The target is a MarR family transcriptional regulator from Actinomycetes.

Target sequence: MTTPRPNLGLLISLANVRTFSAATTALSEHGMTPRGYSVLELLQSGPRSQRDLAHLLQLDPSRIVALVDQLENADLVERRPHPDDRRIRQVETTPAGEAAYTVAREATESTLDAALHALSPRERETLAGLLERIVRPVEQA

Starting nanobody, numbered sequentially along the chain: QVQLVESGGGLVQAGGSLRLSCAASGSILRVLKVGWYRQAPGKQRELVAAIILDVKIYYADSVKGRFTLSRDNAKNTVYLQMNSLKPEDTAVYYCNVAKNRRYWGQGTQVTVSS

The two are predicted to dock like this:
């Protein structure tokens, strides 16, 4: 018996296309991009360096700087020196950024639910855990 | 390319009212934020009121209940109705649009005398 191995790279890419398209459409009605929303989401657990954000989003330094600049220009985030190492710039949300995150999350939730309709709630929890392990930062340095 | 033109500033007695207008050369929809900042002498520019992601209206605590932000999408214009003005509201008020970059108006002076 020969069962082809699933091409996980292709499947992840196709799943991303489907969910990304839905999210892009929902967010564009509010002037937000998926990358901008992802930054706000990543900051929900606390401040992060631009290096961490670039790593998590798979963006080079110039692109993460531009993305954070856009959000900072809207006062949705701010840059501050890291308390333990002032050479590191921490990015954190502002009150306006928290408001923006709430709007963006609501706009995407129903469209994401539709894109994932084939998965039960338990399967979505399992998928989230698996994806989190893939995207969790490797120990820094 | 968004050009912003403010109007409606001036001198007013404490307790009085002013209505600021900001006319934009392009659409003020589908932007990250559109609203008003102010900068008093010797102070940093601060966000006063804004429409965030087209739906959420934010007000600084110092102006809640006294200022009302509104817009006319057909005219691409944002208004700041300022009631019960206090001397500490004295500042240059700037219209701002945050889209792909930050766009600013020239500012309009509001002076509240006691």
């Amino acid at each position: 018996m020969t069962t082809p191995r699933p091409n996980l790279g292709l499947l992840i890419s196709l799943a991303n296309v489907r969910t990304f398209s839905a999210a892009t459409t929902a967010l564009s009605e509010h002037g937000m991009t998926p990358r901008g929303y992802s930054v706000l989401e990543l900051l929900q657990s606390g401040p992060r360096s631009q290096r961490d954000l670039a790593h998590l989003l798979q963006l080079d330094p110039s692109r993460i700087v531009a993305l954070v600049d856009q959000l900072e220009n809207a006062d949705l985030v701010e840059r501050r020196p890291h308390p333990d190492d002032r050479r590191i710039r921490q990015v954190e949300t502002t009150p306006a950024g928290e408001a923006a995150y709430t709007v963006a999350r609501e706009a995407t939730e129903s469209t994401l639910d539709a894109a994932l309709h084939a998965l039960s709630p338990r399967e979505r929890e399992t998928l989230a855990g698996l994806l989190e392990r893939i995207v969790r930062p490797v120990e820094q340095a | 390319q968004v050009q912003l033109v403010e109007s409606g500033g001036g001198l007013v007695q404490a307790g009085g009212s002013l209505r600021l207008s900001c006319a934009a050369s392009g659409s003020i929809l589908r932007v990250l934020k559109v609203g008003w900042y102010r900068q008093a002498p010797g102070k940093q520019r601060e966000l006063v009121a804004a429409i965030i992601l087209d739906v959420k209206i934010y007000y600084a605590d110092s102006v809640k209940g006294r200022f009302t932000l509104s817009r006319d999408n057909a005219k691409n214009t944002v208004y700041l109705q300022m009631n019960s003005l206090k001397p500490e509201d004295t500042a240059v008020y700037y219209c701002n649009v945050a889209k792909n970059r930050r766009y600013w108006g020239q500012g309009t002076q509001v002076t509240v005398s006691s």

Nothing here was tested in an assay: all structures and effects on binding are model predictions.

## V31→L

For V31→L, predicted affinity stays about level with the starting design, our first reference. Either side chain at this CDR1 position only grazes target H30 and G31. Binder K56 gains contact with target V103, without evident benefit.

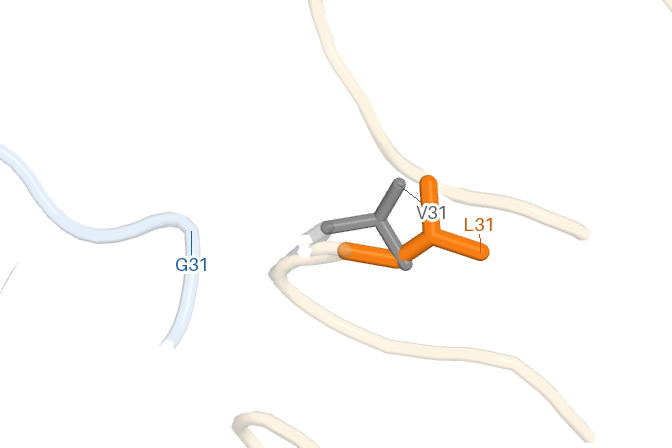
V31→L near target G31, with the old side chain gray, the new one orange and target residues blue. Throughout, dashed lines are the polar contacts of just the one model drawn; the discussion ignores those that don't recur across predictions.

## R30→T

Predicted binding by the R30→T variant trails the reference. In CDR1, arginine lies against target E29 and forms a salt bridge with it. The variant cannot be placed reliably, but threonine is plausibly too short to keep that contact.

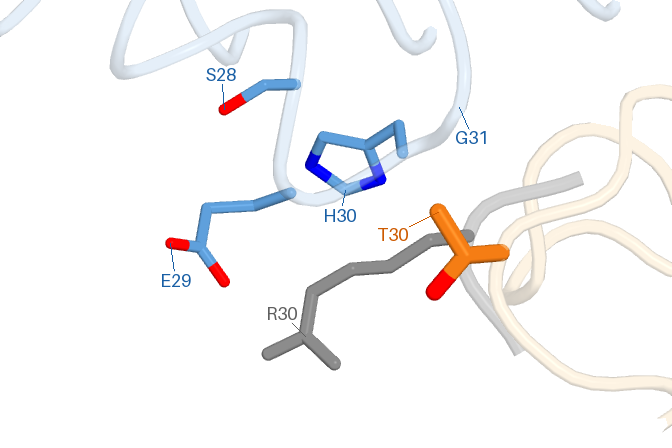
R30→T beside target S28, E29, H30 and G31.

## R30→Q

Under R30→Q, modelled affinity hardly moves. Glutamine loses the salt bridge but still rests against target E29, suggesting that reach matters more here than charge.

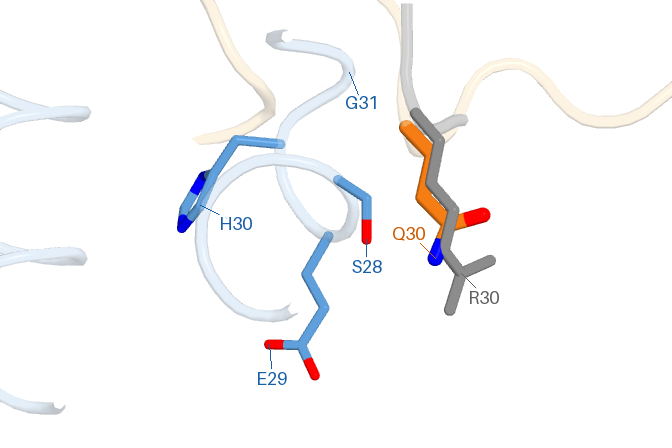
R30→Q with target residues S28 through G31.

## L32→Y

L32→Y produces looser predicted binding than the reference. This CDR1 leucine nestles against target M32, Q70 and A74. The variant's pose is uncertain, though a rigid aromatic ring may be too bulky for the space.

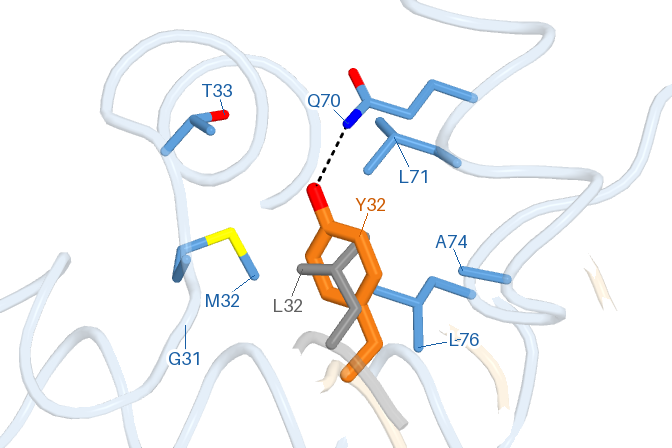
L32→Y among target residues including M32, Q70, A74 and L76.

## L53→I

Of the reference and the L53→I variant, the better predicted binder is the reference. In CDR2, L53 contacts target H30, M32, A100, V103 and A104, and its backbone hydrogen-bonds to H30. No dependable pose emerges for isoleucine. It is equally large and nonpolar, so its branching next to the backbone is the likely problem.

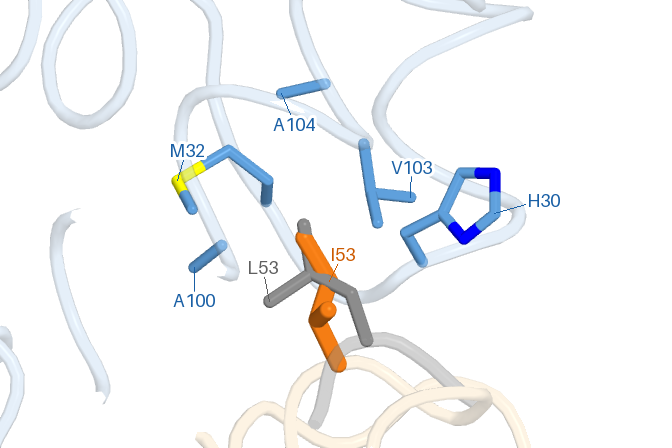
L53→I with target H30, M32, A100, V103 and A104.

## D54→Y

Next to the reference, the D54→Y variant is expected to bind far worse. The CDR2 aspartate only brushes target E29 and H30, and the variant has no settled pose, so the contacts do not explain a loss this large.

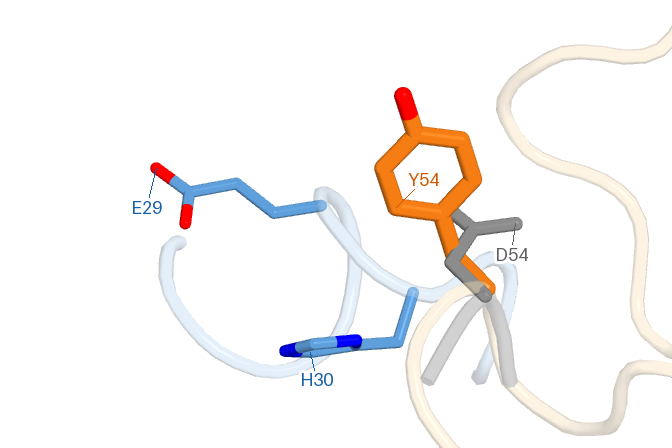
D54→Y near target E29 and H30.

## V31→Y and L53→V

With V31→Y and L53→V, predicted affinity drops. Binder V31 is peripheral, whereas L53 sits against target H30 and the helix carrying V103. Valine branches early, as isoleucine does, and may fit poorly. However, the pose is unresolved and tyrosine could also be responsible.

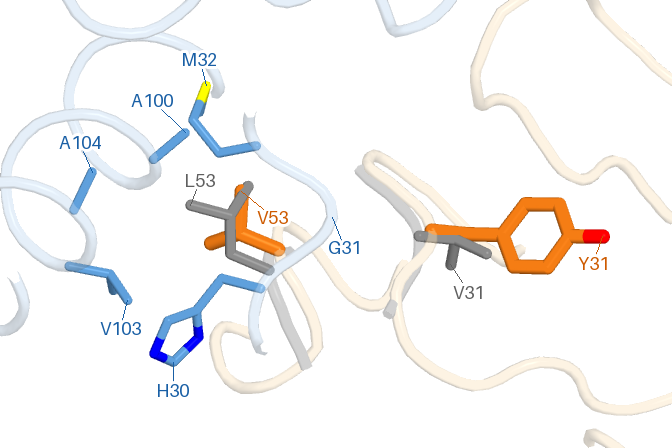
V31→Y and L53→V with target H30, G31, M32, A100, V103 and A104.

## R30→G and N100→S

Modelled binding by the variant with R30→G and N100→S falls short of the reference, and its placement is unclear. Glycine has no side chain to reach target E29, while binder N100 in CDR3 only skims target Q70. Losing the E29 contact is a plausible cause, but the swaps cannot be separated.

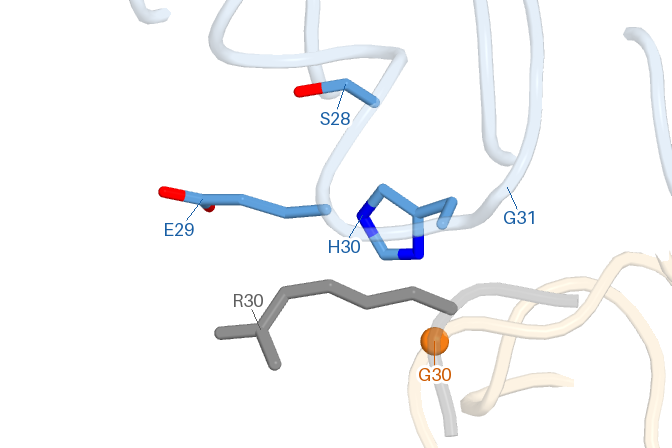
R30→G beside target S28 through G31.

## L53→T

Under L53→T, computed affinity moves downward, with no trustworthy pose. Threonine is shorter and more polar than leucine, probably a poor match for target A100, V103 and A104. Like isoleucine and valine, it also branches beside the backbone.

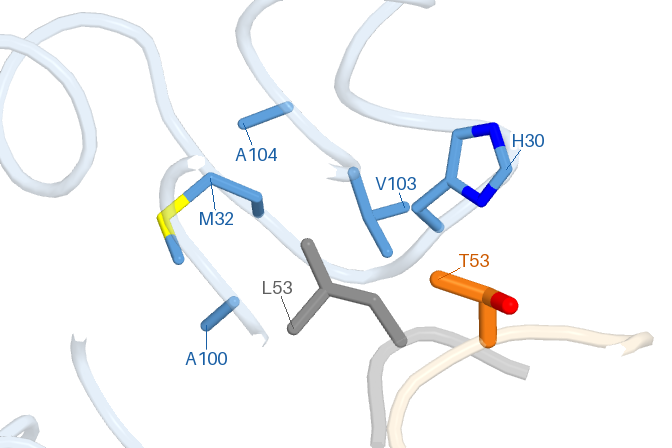
L53→T laid onto the reference pose, with target H30, M32, A100, V103 and A104.

## L32→F

L32→F gives weaker predicted binding than the reference. Whether phenylalanine keeps leucine's contacts with target M32, Q70 and A74 is uncertain. Since it lacks tyrosine's hydroxyl and still loses, the ring itself looks like the obstacle.

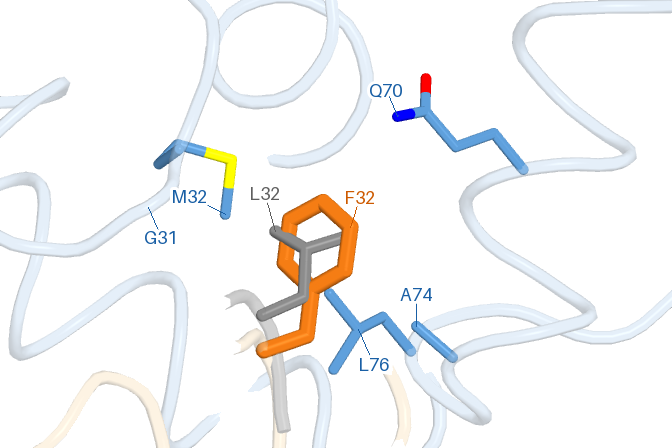
L32→F among target G31, M32, Q70, A74 and L76.

## N100→L and R102→L

Between the reference and the variant with N100→L and R102→L, the prediction favors the reference. In CDR3, N100 grazes target Q70 and R102 leans on target N73. Leucines may suit these polar neighbors poorly, but the model finds no firm pose, and neither swap can be blamed alone.

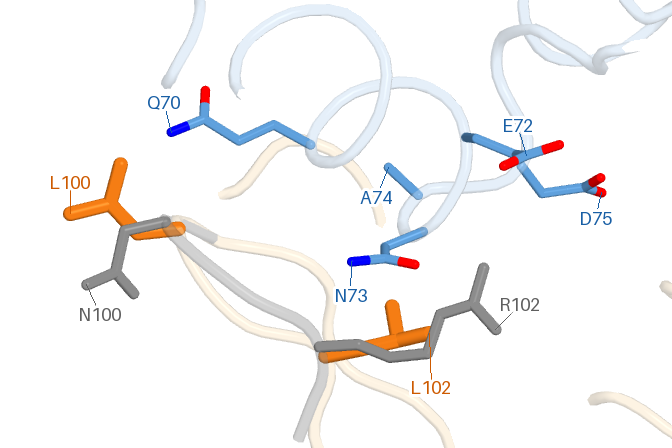
N100→L and R102→L near target Q70 and E72 through D75.

## R102→S

Next to the reference, the R102→S variant is predicted to bind better. Arginine simply rests on target N73, whereas serine hydrogen-bonds to its backbone. Binder K33 also gains a hydrogen bond to the backbone of target A74. A small polar residue apparently allows a closer fit at this helix end. The variant becomes the reference.

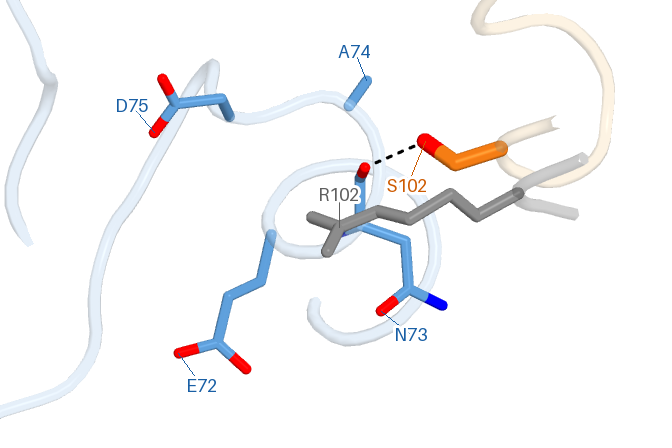
R102→S beside target E72, N73, A74 and D75.

## I52→F

With I52→F, predicted affinity rises. This CDR2 isoleucine covers target A96, A99 and A100, and phenylalanine extends the coverage to V103. Alanines leave a flat, nonpolar helix face, which probably suits a broad ring.

Other contacts shift too. Binder L32 gains a backbone-to-backbone hydrogen bond with target H30, binder D54 also bonds to H30, and framework L47 meets target A96. Binder L32 loses target A74, while binder L53 loses target M32 and its backbone bond to H30. The swap joins R102→S in the reference.

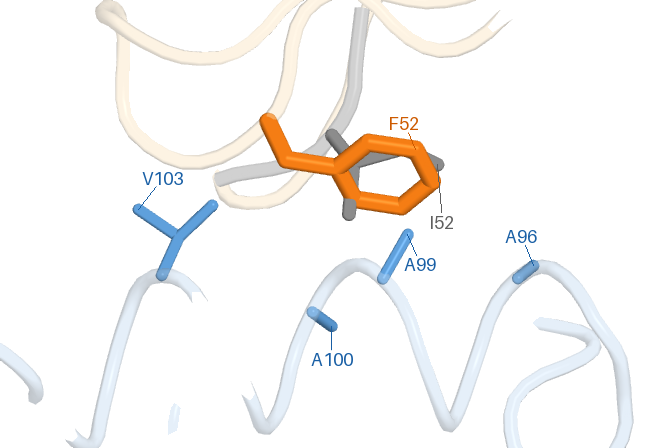
I52→F over target A96, A99, A100 and V103.

## S102→D

Predicted binding by the S102→D variant lags far behind the reference, in which serine now only lightly touches target N73. Aspartate yields no reliable pose. Its negative charge may be repelled by carbonyl oxygens at the helix end or by nearby target D75.

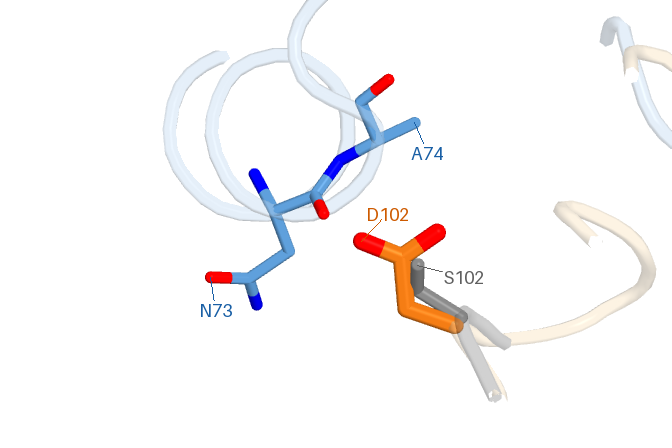
S102→D laid onto the reference pose, beside target N73 and A74.

## L32→I

Under L32→I, modelled affinity moves upward. Isoleucine keeps the backbone bond with target H30 and the contacts with M32 and L76, and adds G31. Binder K33 and A98 gain contact with target A96 and A74, respectively. A compact aliphatic shape seems to fit where rings, tried on the starting design, did not. The swap is carried forward.

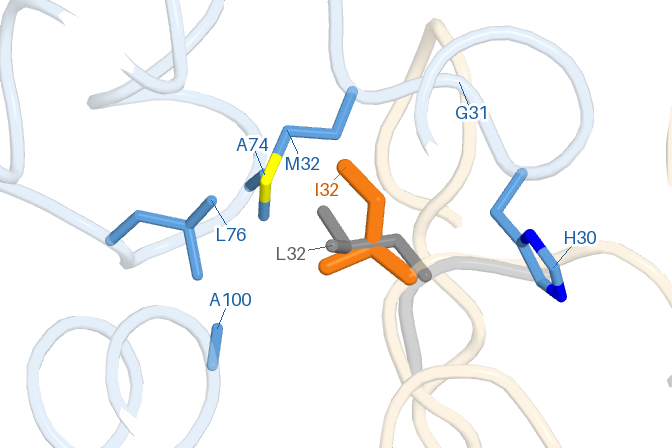
L32→I among target residues including H30, G31, M32 and L76.

## R30→K

R30→K produces predicted binding roughly equivalent to the reference. Lysine preserves the salt bridge with target E29, consistent with a long polar side chain being enough here. The reference keeps arginine.

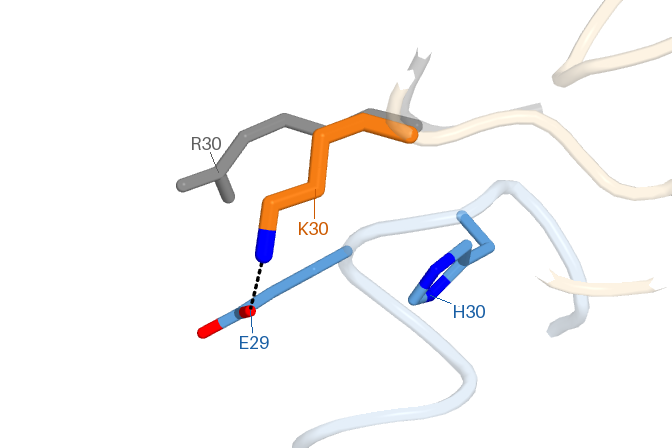
R30→K beside target E29 and H30.

## L29→S and V55→L

Of the reference and the variant with L29→S and V55→L, the better predicted binder is the variant. CDR1 position 29 has no lasting target contact either way. In CDR2, leucine settles against target V103, which valine only grazes. Binder L53 regains its backbone bond to target H30, and binder K56 forms a salt bridge with target E106. Leucine's reach is a plausible explanation, though neither swap is tested alone. Both enter the reference.

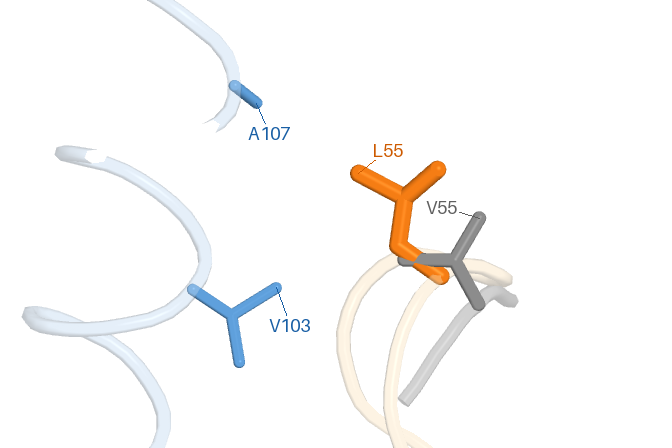
V55→L near target V103 and A107.

## D54→L

Next to the reference, the D54→L variant is expected to bind much worse. Aspartate now lies against target H30 and hydrogen-bonds to it; leucine cannot make that side-chain bond and hardly touches H30. Binder Y58, K99 and S102 also lose their packing on target A99, H30 and N73, respectively. Together with the tyrosine result, this suggests that a small polar residue here helps seat the loop.

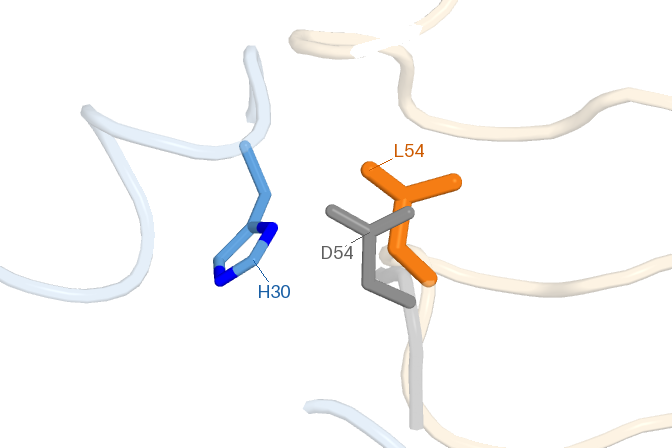
D54→L beside target H30.

## The resulting design

The best design carries L29→S, L32→I, I52→F, V55→L and R102→S. It is predicted to bind far better than the start, with a confidently modelled interface.

Final sequence: QVQLVESGGGLVQAGGSLRLSCAASGSISRVIKVGWYRQAPGKQRELVAAIFLDLKIYYADSVKGRFTLSRDNAKNTVYLQMNSLKPEDTAVYYCNVAKNRSYWGQGTQVTVSS

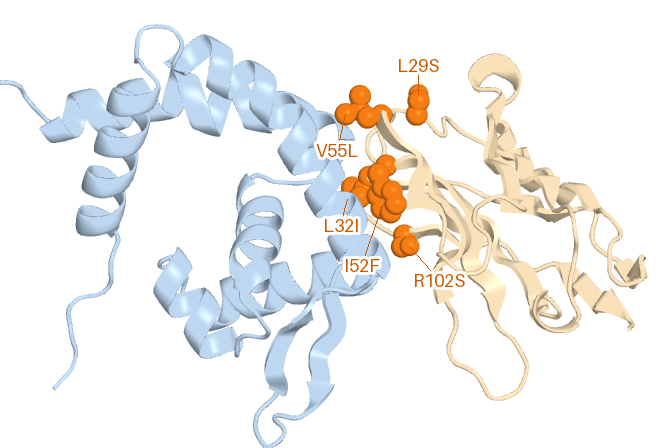
The final complex, with the target pale blue, the binder pale orange and side chains that differ from the start as orange spheres.

## What this target wants

The predictions favor nonpolar coverage of the target helix from A96 to A104: phenylalanine at binder position 52, leucine at 53 and possibly leucine at 55. Binder L47 and Y58 extend this patch, and binder K56 pairs with target E106.

Target H30 is the polar anchor, hydrogen-bonded by binder D54 and the backbones of binder residues 32 and 53. Isoleucine is preferred at binder position 32, against target G31, M32 and L76. Around target N73, A74 and D75, the models favor serine at binder position 102, alongside hydrogen bonds from binder K33 and Y37. Binder position 30, near target E29, accepts arginine, lysine or glutamine.

The predictions argue against short side chains at binder position 30, aromatic rings at 32, branching beside the backbone at 53 and, most strongly, bulky replacements for D54 or aspartate at 102.